Designing a helical minibinder against a putative addiction module antidote protein

Target, a putative addiction module antidote protein from Pseudomonadota (possibly one domain of it): MSQIQDFPVRAESAEARTLNDILDRTQDDAAQIILALGALAKNYGMSRLARETGLSRESLYKSLSGTRSPEFATILKILSALDLDLVVRDKPISAR

Starting binder, 83 residues: SDEFEFYQNFLKNPELAVALISLYTLKIKNIKNPDMSIEDLKDDKAFLKEAVKKYKDSEVYKEFKEAYEKIKKLLKEKKKKEQ

The predicted pose of the binder on its target:
Amino acid sequence: MSQIQDFPVRAESAEARTLNDILDRTQDDAAQIILALGALAKNYGMSRLARETGLSRESLYKSLSGTRSPEFATILKILSALDLDLVVRDKPISAR
Amino acid sequence: SDEFEFYQNFLKNPELAVALISLYTLKIKNIKNPDMSIEDLKDDKAFLKEAVKKYKDSEVYKEFKEAYEKIKKLLKEKKKKEQ
């Protein structure tokens, strides 16, 4: 039961918790979501991320600026380099 | 520049800035900097310098200032080792 090789390492990583906390509070604003990913990218290191994704540092700053429309494939490359998966869940039902 | 635009858009949102400072705090606390490049440390320093200026009258000023000072120290140490 200690196999973790092909699954998310630490489902509760600080990076994943931080991003998900921001997403829970965001009003489905694409710019806010992209900037939240930018926080993780900045913490990881933009030069390191550029090397691992094959993107230039300049392209990363453009894609994560919140004022551009990056391709979704670019977002997936960034998430993959950060060792993150996308997971879809139902929105919570709100009485308020 | 694209980097400057990123900084300005990011710093308009204090929740994102606080989230980033939380990540920096964990990074600095848990790392002896084996994989931080000088280029990335320079980026961190530039960003934190702007954040300190932006939030100087805020409750989060102390956290940004501490992160800024720690990144400056790490950058100096990294440069000395690579000379």
């Amino acid at each position: 039961m200690s196999q973790i090789q092909d699954f998310p390492v630490r489902a509760e990583s600080a990076e994943a918790r931080t991003l998900n906390d921001i997403l829970d509070r965001t009003q489905d604003d694409a710019a806010q979501i992209i900037l939240a990913l930018g926080a993780l990218a900045k913490n990881y290191g933009m030069s390191r991320l550029a090397r691992e994704t094959g993107l230039s540092r300049e392209s990363l700053y453009k894609s994560l600026s919140g004022t551009r429309s990056p391709e979704f494939a670019t977002i997936l490359k960034i998430l993959s380099a950060l060792d993150l998966d996308l997971v879809v869940r139902d929105k919570p039902i709100s009485a308020r | 520049s694209d980097e400057f635009e990123f900084y300005q858009n990011f710093l308009k949102n204090p929740e994102l800035a606080v989230a980033l400072i939380s990540l920096y705090t964990l990074k600095i606390k848990n790392i002896k900097n084996p994989d931080m490049s000088i280029e990335d440390l320079k980026d961190d320093k530039a960003f934190l310098k702007e954040a300190v200026k932006k939030y100087k009258d805020s409750e989060v000023y102390k956290e940004f200032k501490e992160a800024y000072e720690k990144i400056k120290k790490l950058l100096k140490e990294k440069k000395k080792k690579e000379q």

The site was mostly helical, with a nonpolar patch around target L35, A36 and A39 and charged side chains such as R25, K42 and R57 nearby. The binder's first helix laid F6 and F10 against it, the second added L16, L20 and L23, and the third brought acidic residues up to target K42, S47 and R57. All structures and outcomes here were computed, and none came from an assay. Swaps always name binder positions, and each design was built on and compared with the current lead, initially the starting binder.

1. D2K+N9Y+L23H was predicted to be harmful. Binder D2 had formed a salt bridge with target R68, N9 had hydrogen-bonded to the backbone of target S65, and L23 had nestled against target A39, L40 and N43. The variant had no reliable pose, so its new contacts were unknown. A polar histidine may have suited that partly nonpolar spot poorly, but any of the swaps could have been responsible.

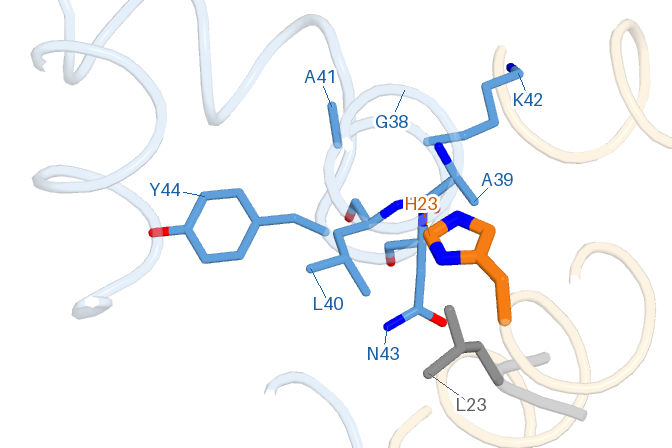
L23H overlaid on the earlier design's pose near target A39, L40 and N43, with the old side chain gray, the new one orange and target residues blue. The close-ups each come from a single predicted structure, whose polar contacts are dashed; the text follows the consensus of the predictions, so the two can differ.

2. E5D+L16D+S37N came out as very harmful in the prediction. Binder L16 had covered target I22, L35 and A36, while E5 had reached target T67 and R68, and S37 had only grazed the target. No trustworthy pose emerged. L16D was my main suspect, since burying a carboxylate against nonpolar side chains costs it its water and offers no partner in return.

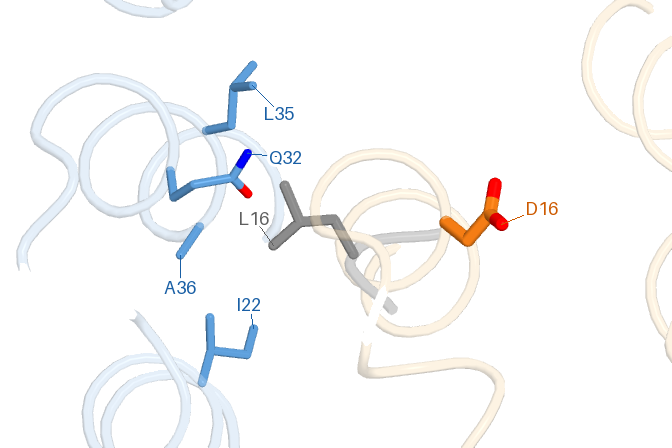
L16D overlaid on the earlier design's pose, with target I22, L35 and A36.

3. For E3Q+D44P, the prediction was also strongly harmful. Binder E3 had paired with target R57, and D44 with target K42. Both swaps removed a negative charge, and proline, which lacks a backbone NH, may also have disturbed the third helix. With the variant's placement uncertain, these effects could not be separated.

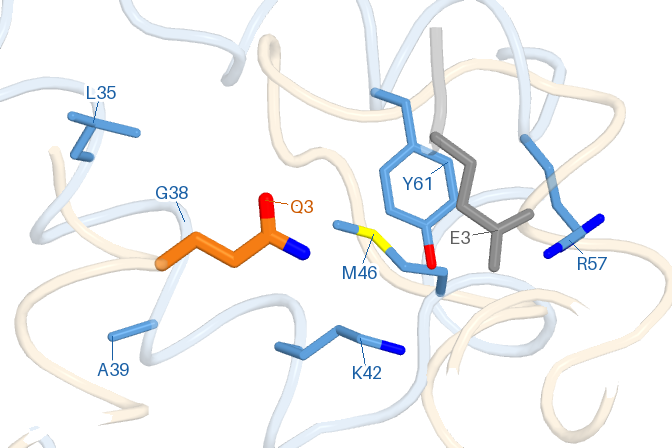
E3Q overlaid on the earlier design's pose, with target K42, R57 and Y61.

4. F10Y+A19V+D40V was predicted to be harmful. Binder F10 had rested on target L35 and A39, A19 on target I22, and D40 had hydrogen-bonded to the S47 side chain and the S47 and R48 backbone. Again the model gave no dependable pose. Valine cannot accept side-chain hydrogen bonds, and tyrosine brings a hydroxyl to a nonpolar surface, so either could plausibly have hurt.

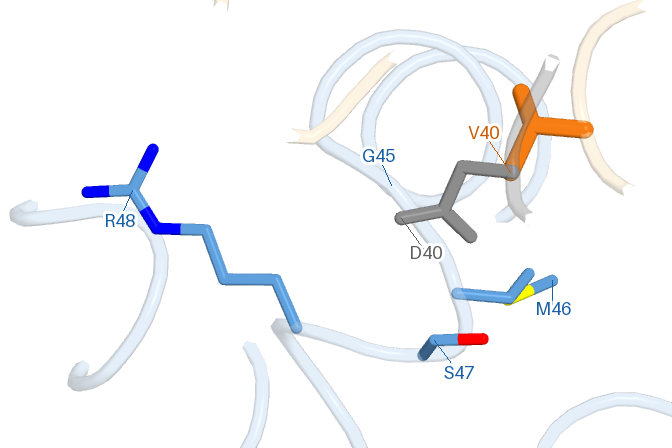
D40V beside target G45, M46, S47 and R48.

5. Y7D+N9A was predicted to be helpful and became the current lead. Binder Y7 had leaned on target K42, whereas D7 formed a salt bridge with it, as did binder E3. A9 gave up the hydrogen bond to target S65, which binder F6 now touched, and binder D2 and E5 lost their links to target R68. Better charge pairing around the lysine may have outweighed those losses, though alanine's preference for helices could also have contributed.

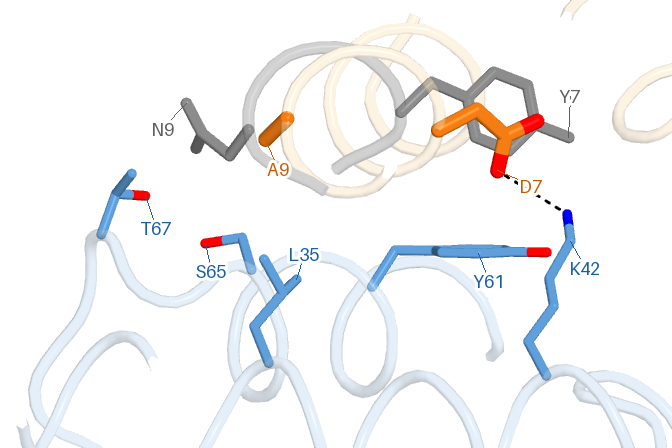
N9A and Y7D with target L35, K42, Y61 and S65.

6. A19V alone was computed to be harmless, with no real gain, and was not kept. Valine packed against target T18 and I22, which alanine had only brushed in the current lead, while binder L23 lost touch with T18. There was evidently room for it, which made this swap a less likely culprit in design 4.

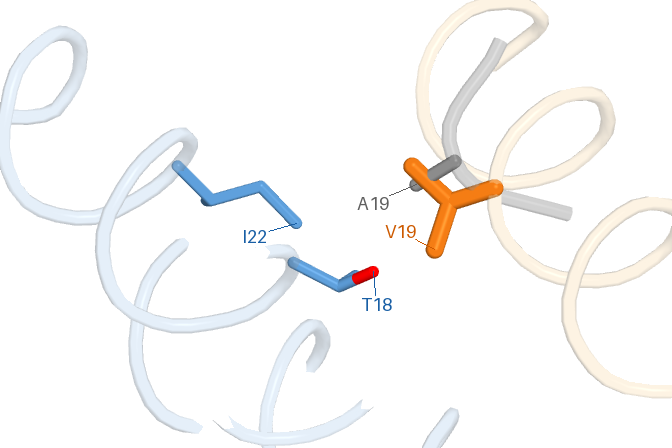
A19V next to target T18 and I22.

7. D2E made no appreciable predicted difference and was left out. The longer side chain kept the contact with target K62 and restored a salt bridge to target R68, but also lay against the like-charged target E58. Attraction and repulsion may have roughly cancelled.

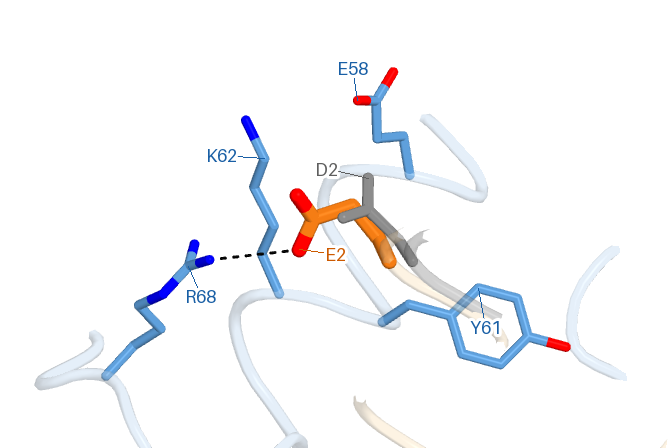
D2E among target E58, Y61, K62 and R68.

8. K12R was predicted to be very helpful and took over as the current lead. Neither lysine nor arginine made a lasting contact with the target. Elsewhere, binder F10 gained contact with target K42, while binder E3, L16 and L23 lost contacts with target K42, I22 and L40, respectively. These shifts did not explain such a large gain.

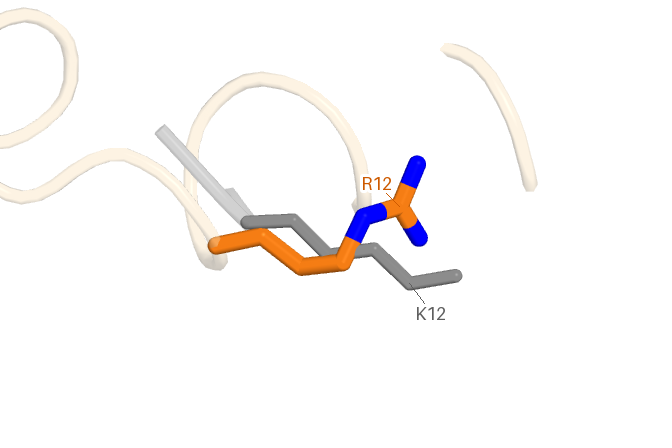
K12R, with no target residue close enough to be drawn.

9. With F4D+K45V, the predicted effect was neutral, so the current lead stayed. Neither position engaged the target steadily before or after, which probably explained why such drastic changes in chemistry were tolerated.

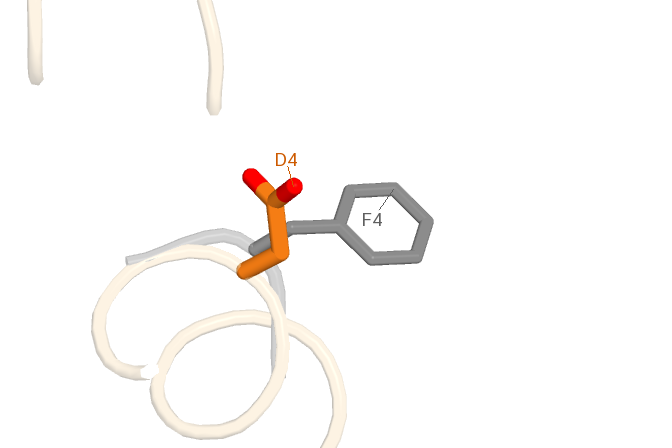
F4D, with no target residue within drawing range.

10. E3R+E15H was predicted to be harmless but no improvement, and was dropped. Binder R3 still lay on target Y61 but lost the salt bridge to R57, and H15 lost the one to target R25. Meanwhile binder L23 picked up target A39 and L40, and binder L26 reached target A14. Either those salt bridges mattered little or the added packing compensated. Tolerating a charge reversal at position 3 also pointed toward the proline as the problem in design 3.

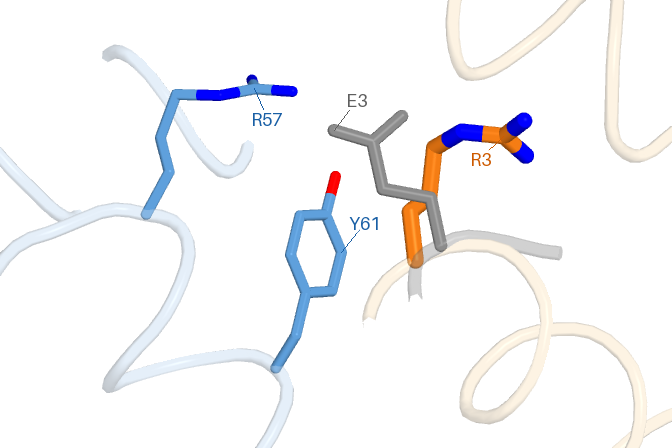
E3R beside target R57 and Y61.

11. K42E, at the binder's own position 42, was likewise computed to be harmless and was not carried forward. Neither side chain held a contact with the target, so the reversed charge apparently had little to act on.

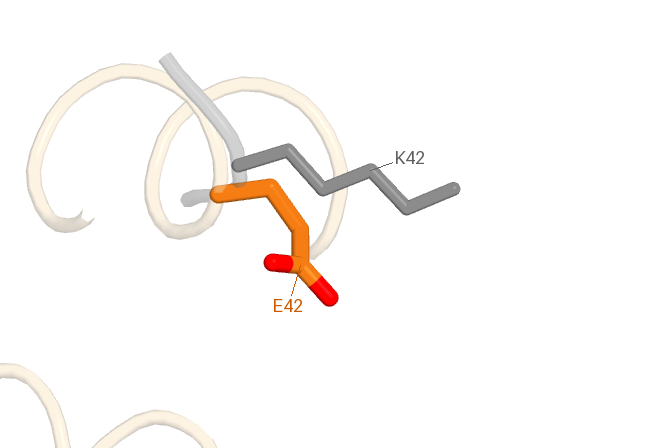
Binder K42E, with no target residue near enough to show.

12. F10V+I21L+K27R was predicted to be highly helpful and became the current lead. Binder F10 had spread across target L35, G38, A39 and K42, whereas V10 touched only L35. Binder F6 now reached L35 too, L16 reached A39, and E3 regained its salt bridge to target K42. R27 kept the hydrogen bond to the backbone of target N43 and added one to its side chain, while position 21 stayed out of contact. The smaller valine may have let its neighbors settle closer, but no swap was tested alone.

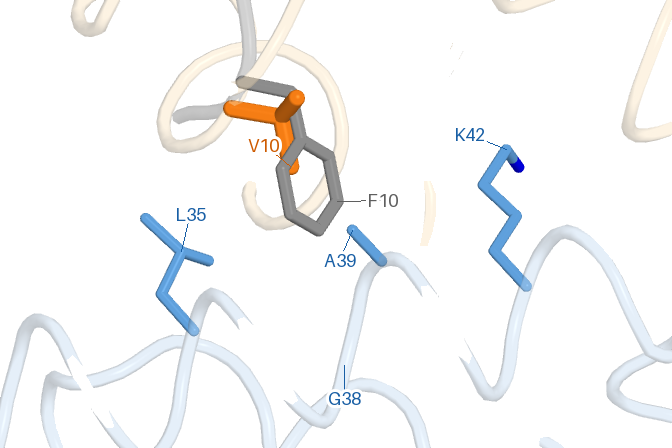
F10V against target L35, G38, A39 and K42.

13. The prediction for D2Y+L23N was harmful. Binder Y2 extended its packing from target K62 to E58 and Y61, but N23 kept only target N43, giving up the A14, E15 and L40 contacts that leucine had made. As in design 1, a polar residue at 23 accompanied a setback, suggesting a need for a nonpolar side chain there, though position 2 changed both times.

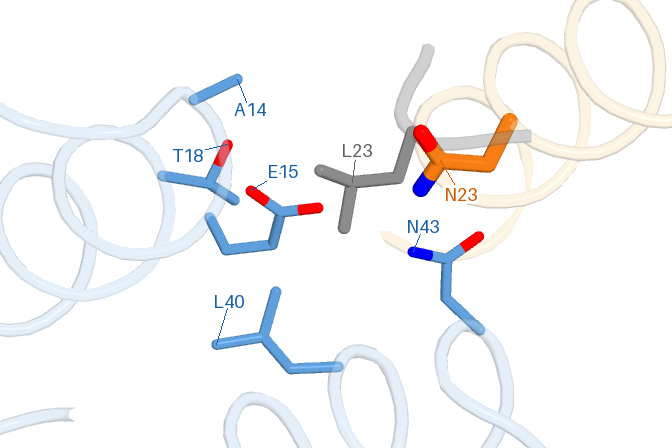
L23N with target A14, E15, T18, L40 and N43.

14. D7Y+V10F, which restored two starting residues, was predicted to be severely harmful. Binder Y7 merely packed on target K42, replacing the salt bridge, and F10 returned to target A39, which binder L16 no longer reached. Binder E3 and F47 also lost target K42, although D44 paired with it. This supported an acid at 7, a small residue at 10, or both, without showing which mattered more.

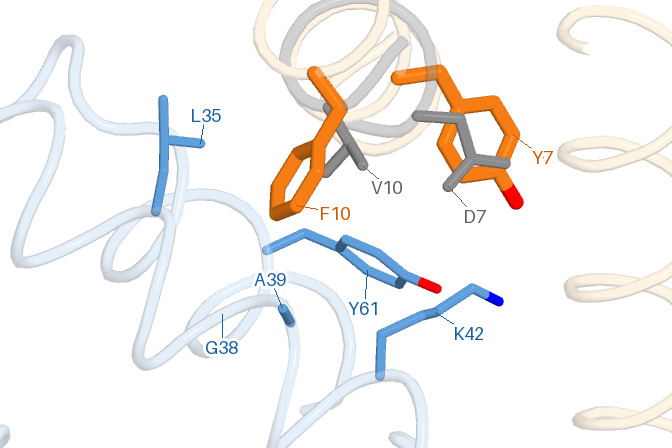
V10F and D7Y near target L35, A39, K42 and Y61.

15. E39D left the prediction essentially unchanged and was not adopted. Binder E39 had rested on target S47, which the shorter aspartate scarcely reached, so that contact seemed to contribute little.

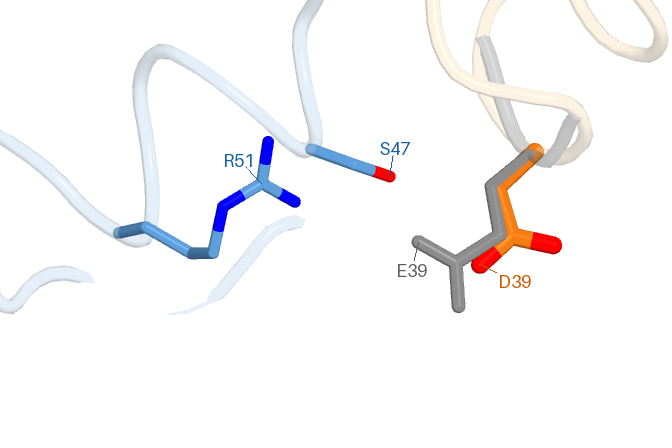
E39D near target S47 and R51.

16. L20F was predicted to be harmful. Binder L20 had fitted against target A39 and N43, whereas the ring lay on target K42 and N43. Binder L16 shifted from target A39 to I22, and R27 lost its hydrogen bond to the N43 side chain. The extra bulk probably nudged the second helix out of its fit.

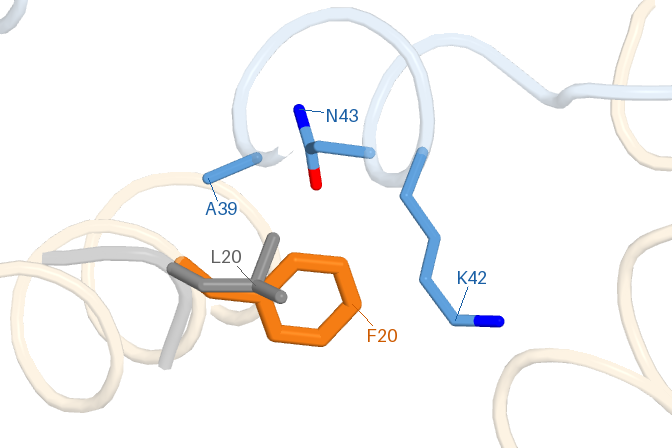
L20F beside target A39, K42 and N43.

The best overall was design 12, carrying Y7D+N9A+F10V+K12R+I21L+K27R. It was predicted to be far better than the start, with a confidently modelled interface.

Final binder: SDEFEFDQAVLRNPELAVALLSLYTLRIKNIKNPDMSIEDLKDDKAFLKEAVKKYKDSEVYKEFKEAYEKIKKLLKEKKKKEQ

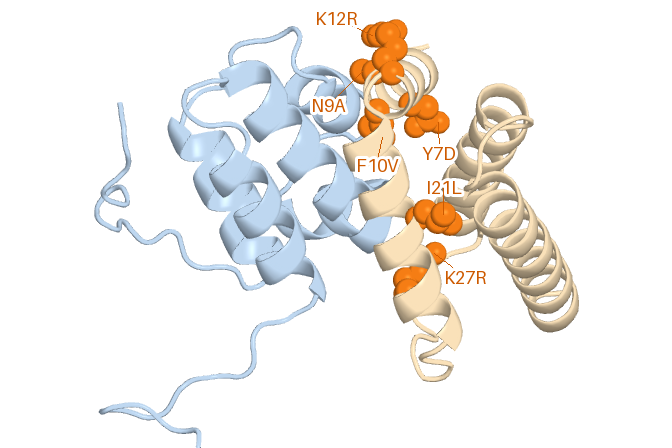
The whole final complex, with the target pale blue, the binder pale orange and side chains that differ from the start as orange spheres.

The predictions favored covering target L35, A36, A39 and L40 with modest aliphatic side chains: valine at binder 10 and leucines at 16, 20 and 23. Binder F6 supplied a broad aromatic contact from target L35 to Y61, though it was never varied. Around this core, the best model placed an acid at 7 against target K42, arginine at 27 against target N43, D40 against the target backbone around S47, and the untested D43 against target R57 and Y61. Arginine at 12 was strongly favored for reasons the contacts did not reveal, while positions 4, 19, 39, 42 and 45 tolerated the swaps tried.

The clearest thing to avoid was a bulky ring at binder 20. On evidence from combined swaps, the predictions also argued against polar residues at 16 or 23, aromatics at 7 and 10 together, a nonpolar residue at 40 and proline at 44.